Antibody Fv variants against a putative pre-16S rRNA nuclease

Target, a putative pre-16S rRNA nuclease from Candidatus Peregrinibacteria: MRLLSLDVGGKRTGVAYYDDATDIVLPLDTITHPSDEMLIEHVRALCSERNIDRVIVGLPLLPSGKEGAQSRATRAVADRLQATGIDVLLLDERYTTEALDNPDAAAACTLLRTYIERKDRGRS

Starting Fv: VH: QVQLVQSGAEVKKPGASVKVSCKAFGYNLKYLFIHWVRQAPGQGLEWVGWIYFDNGKTRYAQKFQGRVTMTRDTSISTAYMELSRLRSDDTAVYYCARLSYFGEDNKHSWGQGTMVTVSS VL: DIQMTQSPSSVSASVGDRVTIACQASQYIGTLFNWYQQRPGKAPQLLIYKASTLQSGVPSRFSGSGSGTDFTLTINSLQPEDFATYYCQQDDLTQSTFGGGTKLEIK

Predicted starting complex, target first:
Amino acid sequence: MRLLSLDVGGKRTGVAYYDDATDIVLPLDTITHPSDEMLIEHVRALCSERNIDRVIVGLPLLPSGKEGAQSRATRAVADRLQATGIDVLLLDERYTTEALDNPDAAAACTLLRTYIERKDRGRS
Amino acid sequence: QVQLVQSGAEVKKPGASVKVSCKAFGYNLKYLFIHWVRQAPGQGLEWVGWIYFDNGKTRYAQKFQGRVTMTRDTSISTAYMELSRLRSDDTAVYYCARLSYFGEDNKHSWGQGTMVTVSS
Amino acid sequence: DIQMTQSPSSVSASVGDRVTIACQASQYIGTLFNWYQQRPGKAPQLLIYKASTLQSGVPSRFSGSGSGTDFTLTINSLQPEDFATYYCQQDDLTQSTFGGGTKLEIK
């Protein structure tokens, strides 16, 4: 199972990669995108080139758990990725930093590590 | 610019083991893969395996499974490759390298090589 | 394990010639593929990554093409410094495999 994670920003998106054959979470180059269209096309290319099974998109909820402008913008990107046929899952970012004792980890790597750890401990 | 500096040449008898070191300069070791590649005299490049510096995870080429061990010491920025039960056809220059991989391909470097000679 | 079959094993050519070197992977690898140049007594140097992207500082007379399983390195208008051995390499994080090499010699 090959995973990609996205830490979506306005003009720059952090990217990380995971392959269960290696069990390593690896940062990839940041995507610089002047538009959402450019981001979506770049992610589609990565998914094809790396045979990605699922894309994890960090959802930046407010501390209250409510959505703000940033989370709405992120959800719009995720919806467009889903519309292209990519399997997308949103992950609540509020718990990612607190779940890892690694302050220097890239945000996209933290999202993947959180997802993997929750999946391994899930009722599967 | 990253530099990889390897230990000196080794001469061994068949059946012995050899341990080659590779010290990395100028790198953040987070997310660093050190590959080992060998080249017998007059022959091509042969991938031996890699070690991931952060957690010490390894991958070995099938040919070397059971004979090679890769380790690292993060406190001195050094990776090691140990090859056991040496044969005469293990005579080669052994390189450590940071090889190109997707998304970070402009950050490659090779060590100077370590000649390992296995003779009876 | 993936096998990388490189051809020809050697080629003789003159300065100014065009040379084409081929490499074939035993399974689909997409564009996870690189070309290296090795001069005698030196470590290999990256020429091309992601099948067709020139490494910084590599002259434009070098080009790479291909995707999937079949890859080609082309050198246009050979220069004296181009006489070396060339290796293809599969660039997968689970393993890395080199072709057998192509020695380019002066005629």

The site centres on a target loop in which hydrophobic Ile24, Leu26, Pro27 and Leu28 lie between Asp23 and Asp29, with Tyr17 on a nearby strand and Arg50 on a helix. The starting Fv meets it mainly through the VH CDRs. All structures and binding effects here come from computed models of the complex, not from measurements.

Binder residues are marked VH or VL, and unmarked residues are the target's. Numbering is sequential along each chain. Each variant is compared with its parent, the best design up to that point.

1. VH Phe33→Leu, VH Ile34→Val and VH Glu104→Ser together score above the starting design, and the variant becomes the parent. In CDR-H3, VH Glu104 sits close to Asp29, whereas serine hydrogen-bonds to it, plausibly relieving charge repulsion. VH Leu33 keeps the contacts with Ile24 and Leu26, VH 34 has no stable contact in either form, and VH Tyr52 gains a hydrogen bond to the Val25 backbone. The individual effects cannot be separated.

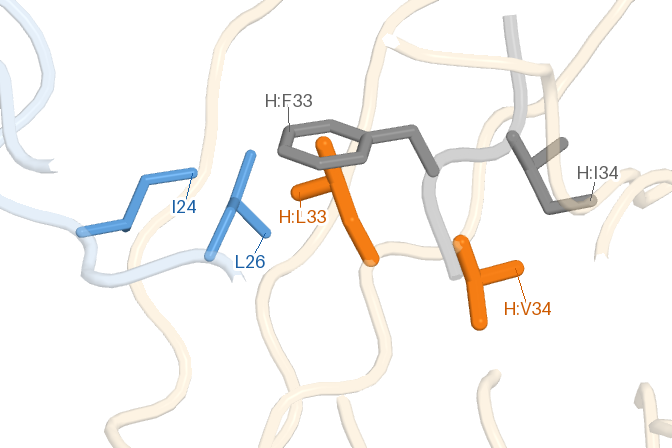
VH Phe33→Leu and VH Ile34→Val with Ile24 and Leu26, showing old side chains in gray, new ones in orange and target residues in blue. The close-ups each come from a single predicted structure, whose polar contacts are dashed; only those that persist from model to model count as bonds in the text.

2. VH Asn28→Ala with VH Leu33→Phe is predicted to diminish binding greatly, so the parent stays. In CDR-H1, VH Ala28 rests against Leu100 and Asp101, where asparagine only grazes Asp101, and VH Arg98 gains a salt bridge to that aspartate. VH Phe33 still meets Ile24 and Leu26, but VH Trp50 loses Thr22 and VH Arg59 loses its hydrogen bond to the Ala21 backbone. The new contacts may come at the expense of the fit around the central loop.

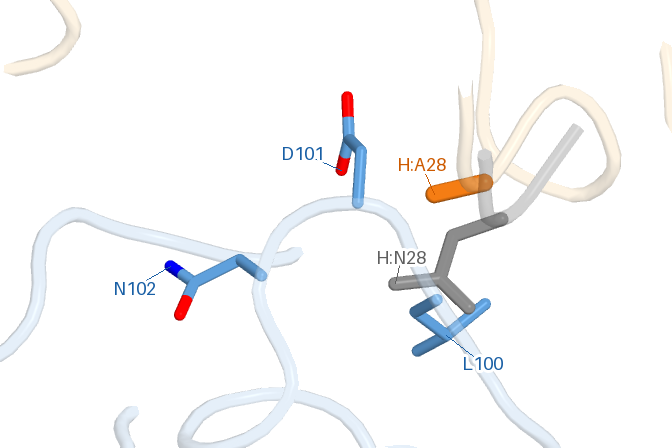
VH Asn28→Ala beside Leu100, Asp101 and Asn102.

3. VL Leu32→Trp and VL Leu93→Phe leave predicted affinity essentially unchanged and are not kept. The tryptophan lies against Arg50 as leucine does, and the phenylalanine touches Tyr17 as well as Leu26. Extra aromatic bulk on these VL loops brings no evident net benefit.

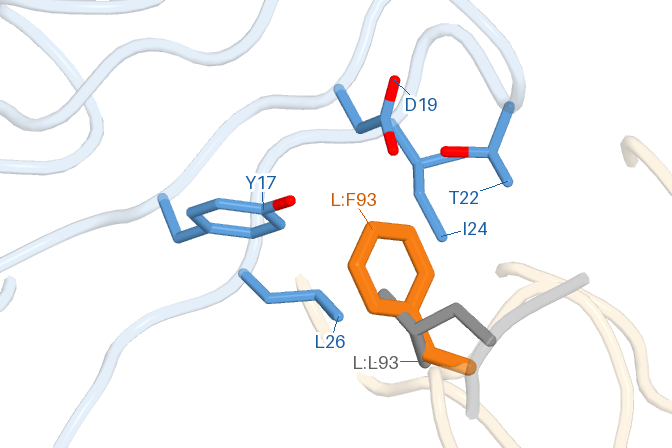
VL Leu93→Phe near Tyr17, Ile24 and Leu26.

4. The variant with VH Lys57→Arg and VL Thr31→Asn scores about level with the parent, which is retained. In CDR-H2, arginine preserves the salt bridge to Asp23 and adds contact with Ile24, suggesting that either positive side chain serves. VL 31 goes from no stable contact to just brushing Glu49.

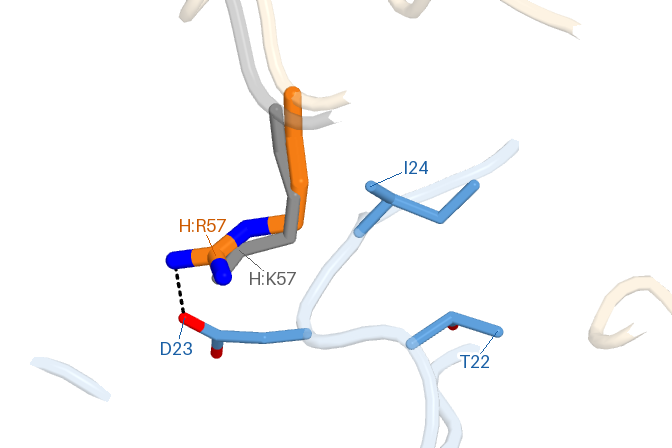
VH Lys57→Arg beside Thr22, Asp23 and Ile24.

5. With VH Leu33→Met, VH Trp50→Thr and VL Leu32→Tyr, predicted affinity is lower, and the parent stands. Methionine keeps Leu26 but loses Ile24, and the small threonine gives up the tryptophan's contacts with Thr22 and Ile24. VL Tyr32 adds hydrogen bonds to Glu49 and Arg50, while VL Lys50 loses its salt bridge to Glu49 and VH Tyr31 leaves Pro27. Uncovering hydrophobic Ile24 is one likely cost among several.

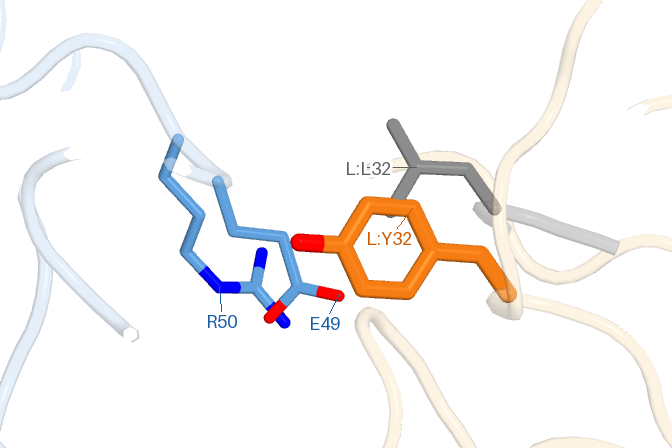
VL Leu32→Tyr with Glu49 and Arg50.

6. VH Tyr31→Gln, VH Tyr101→Arg and VL Lys50→Thr score far below the parent and are dropped. VH Tyr31 contacts Pro27 and Cys109 and hydrogen-bonds to Glu98, while glutamine keeps only Pro27. VH Arg101 holds Leu26 and bonds to the Pro27 backbone, but loses Leu28 and brings a charge to a nonpolar patch. VL Thr50 cannot replace the salt bridge to Glu49. Any of these losses could contribute.

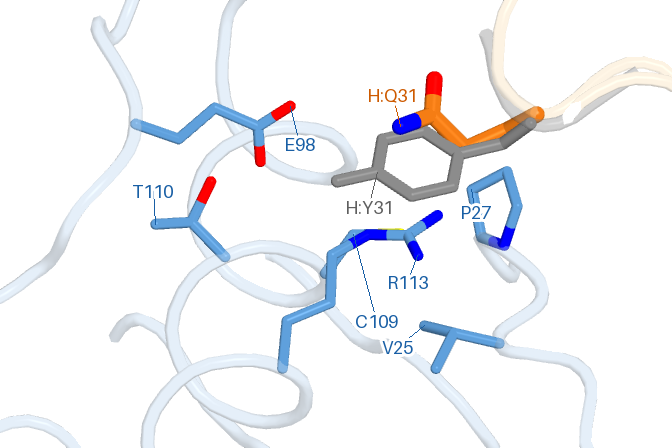
VH Tyr31→Gln among Pro27, Glu98, Cys109 and Arg113.

7. Combining VH Tyr31→Val with VH Lys57→Trp is predicted to diminish binding sharply, and neither is kept. The Fv docks differently, with VH Val31 against Asp29 and VH Trp57 against Pro27. Removing both the ring on Pro27 and Cys109 and the salt bridge to Asp23 may take away anchors that set its orientation.

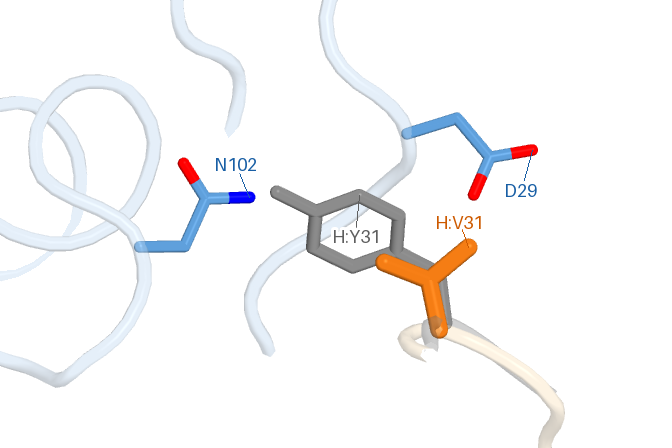
VH Tyr31→Val near Asp29 and Asn102, with the parent laid onto the variant's pose.

8. VH Tyr101→Phe with VH Asp105→Tyr is predicted to boost binding, and both are carried forward. Phenylalanine covers Leu26 and Leu28 as tyrosine does, so the hydroxyl appears dispensable. VH Asp105 scarcely reaches Asp29, whereas VH Tyr105 hydrogen-bonds to it through its own backbone. VH Gly103 gains a backbone-to-backbone bond with Asp29, and VH Ser104 now meets Leu28. Shedding a negative charge may let CDR-H3 settle closer to the target loop.

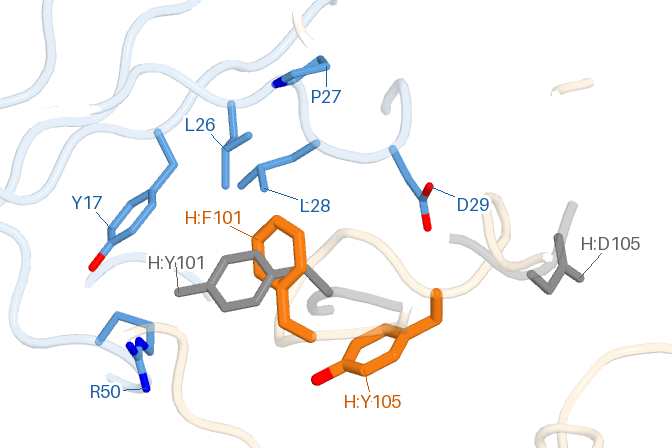
VH Tyr101→Phe and VH Asp105→Tyr with Tyr17, Leu26, Leu28 and Asp29.

9. With VL Gly30→Asn and VL Ser96→Thr, predicted affinity is higher, making this the new parent. In CDR-L1, asparagine supplies a hydrogen bond to the Glu49 backbone where glycine has no stable contact. VL 96 has no lasting contact either way. VL Asp92 gains a salt bridge to Arg50 but also approaches like-charged Asp19, VH Phe102 reaches Ile52, and VL Leu93 leaves Tyr17 and Leu26. The gain plausibly comes from closer engagement around Glu49 and Arg50.

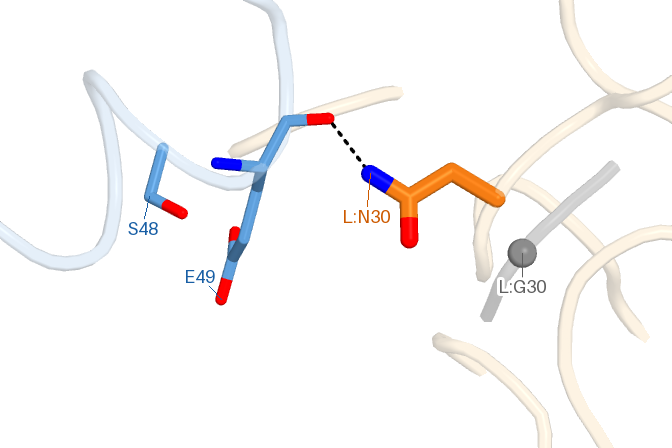
VL Gly30→Asn beside Ser48 and Glu49.

10. VH Tyr105→Pro plus VH Asn106→Asp scores below the parent and is set aside. Proline has no backbone NH, which may explain the lost hydrogen bond to Asp29. VH Asp106 gives up the asparagine's contact with Asp29, perhaps through repulsion. VH Phe102 also loses Glu49 and Ile52, and VH Ser104 loses Leu28, although VH Lys57 gains contact with Thr22 and Asp23.

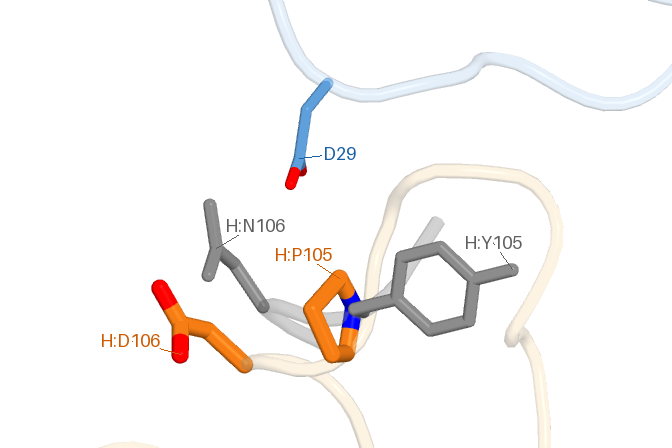
VH Tyr105→Pro and VH Asn106→Asp beside Asp29.

11. VH Tyr31→Val and VH Leu33→Lys give far lower predicted affinity, and the parent is unchanged. The variant cannot be placed reliably on the target, so its contacts are unknown. Judging from the parent, valine may be too short to span Pro27 and Cys109, and lysine would put a charge against Ile24 and Leu26.

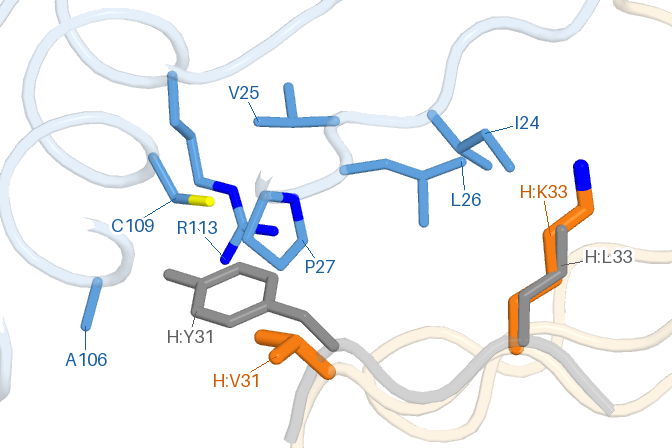
VH Tyr31→Val and VH Leu33→Lys laid onto the parent's pose, near Ile24, Leu26, Pro27 and Cys109.

12. The pair VH Phe102→Leu and VH Ser104→Glu scores far below the parent and is discarded. VH Phe102 nestles among Tyr17, Leu28, Leu46, Glu49, Arg50 and Ile52, of which leucine reaches only Leu28 and Arg50. VH Glu104 keeps Leu28 and bonds to Asp29 through its own backbone, while VH Asn106 loses Asp29. An underfilled pocket is a likely cause, though the returning negative charge may also matter.

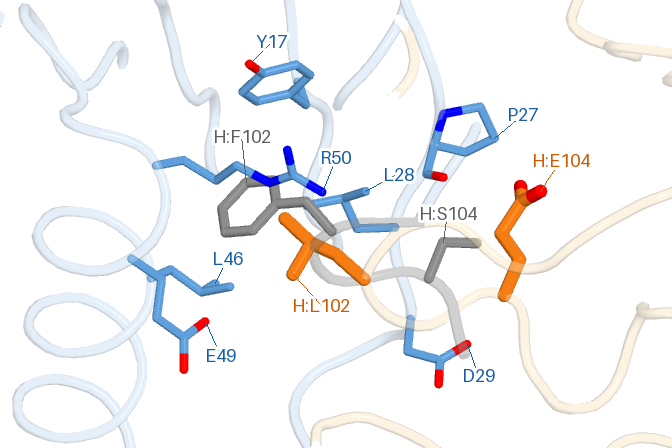
VH Phe102→Leu and VH Ser104→Glu with Tyr17, Leu28, Asp29, Leu46 and Arg50.

13. VH Tyr31→Asn with VH Tyr105→Pro is predicted to diminish binding greatly, so the parent remains. Asparagine keeps Pro27 and Cys109 and adds a hydrogen bond to Arg113. Proline again forfeits the backbone bond to Asp29, VH Phe102 loses Glu49 and Ile52, and VH Tyr52 loses Leu26. CDR-H3 seems to loosen as in variant 10, but the contacts do not fully explain the larger drop.

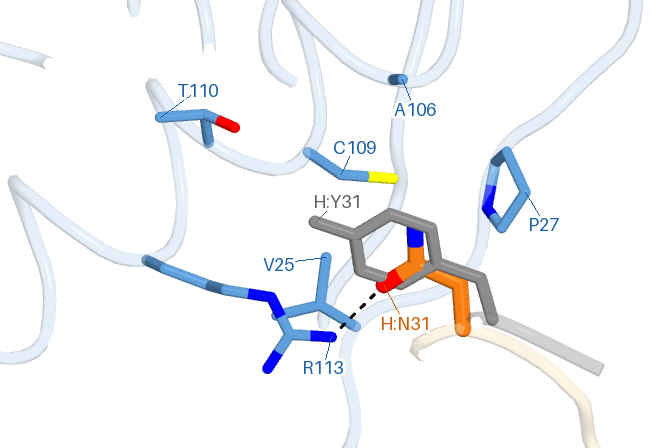
VH Tyr31→Asn among Pro27, Cys109 and Arg113.

14. For VH Phe101→Ser with VL Lys50→His, predicted affinity is much lower, and neither is adopted. Serine only skims Leu26, where the ring covers both Leu26 and Leu28. Histidine trades the Glu49 salt bridge for a hydrogen bond to Arg50. VL Thr31 bonds to Glu49 and VL Leu93 regains Tyr17 and Leu26, but these gains apparently cannot make up for the lost ring and ion pair.

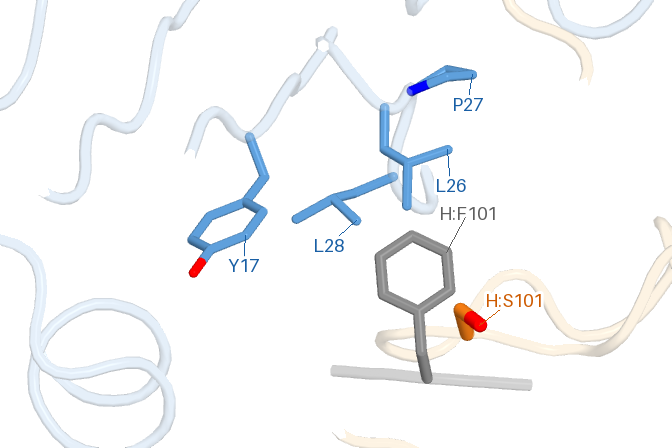
VH Phe101→Ser with Tyr17, Leu26, Pro27 and Leu28.

15. VH Tyr52→Trp, VH Phe102→Arg and VH Ser104→Gly score far below the parent and are not kept. No dependable model of the complex emerges, so any explanation rests on the parent. There, VH Tyr52 lies on Ile24 and Leu26 and hydrogen-bonds to Arg113 and the Val25 backbone, an arrangement tryptophan may not reproduce. Arginine would bring a charge into the largely hydrophobic pocket beside Arg50, and glycine may lose the serine's contact with Leu28.

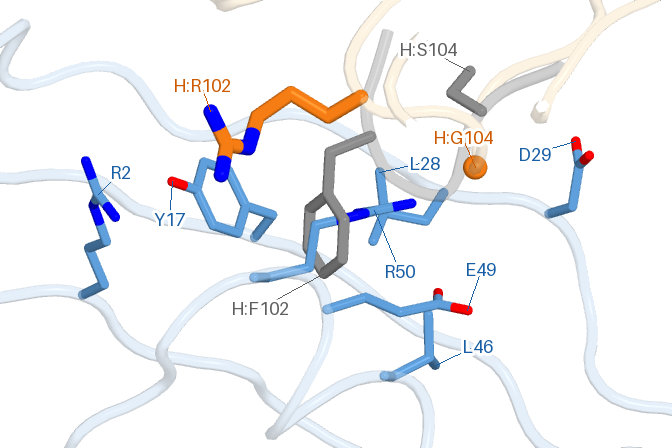
VH Phe102→Arg and VH Ser104→Gly with Tyr17, Leu28, Asp29 and Arg50.

The best design is variant 9, which scores far above the start. It carries VH Phe33→Leu, VH Ile34→Val, VH Tyr101→Phe, VH Glu104→Ser, VH Asp105→Tyr, VL Gly30→Asn and VL Ser96→Thr.

Final Fv: VH: QVQLVQSGAEVKKPGASVKVSCKAFGYNLKYLLVHWVRQAPGQGLEWVGWIYFDNGKTRYAQKFQGRVTMTRDTSISTAYMELSRLRSDDTAVYYCARLSFFGSYNKHSWGQGTMVTVSS VL: DIQMTQSPSSVSASVGDRVTIACQASQYINTLFNWYQQRPGKAPQLLIYKASTLQSGVPSRFSGSGSGTDFTLTINSLQPEDFATYYCQQDDLTQTTFGGGTKLEIK

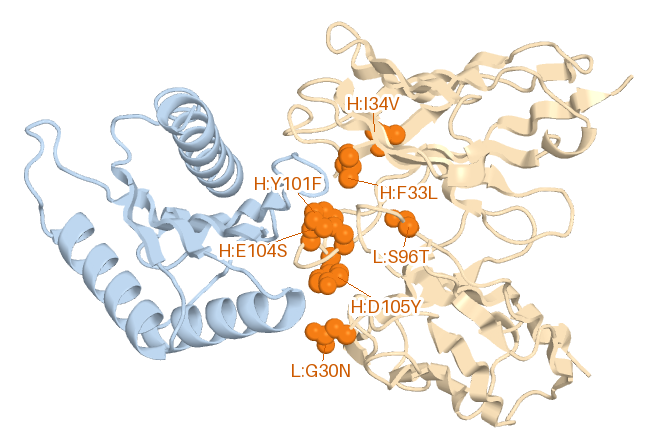
The final complex, with the target pale blue, the Fv pale orange and side chains that differ from the start as orange spheres.

The predictions favor hydrophobic cover over the target loop from Ile24 to Leu28. That means leucine at VH 33, aromatic rings at VH 31, 50, 52 and 101, and phenylalanine at VH 102 in the pocket by Tyr17 and Leu46. Around this core they favor complementary polar groups: positive side chains at VH 57 for Asp23 and VL 50 for Glu49, asparagine at VL 30, and an uncharged stretch at VH 103–106 that offers its backbone to Asp29. The final model also pairs VH Asp54 with Arg113 and VL Asp92 with Arg50.

The predictions disfavor shrinking the core rings, placing charges on the hydrophobic patch, acidic residues at VH 104–106 and proline at VH 105. Because every variant combines substitutions, these preferences for single positions remain inferences.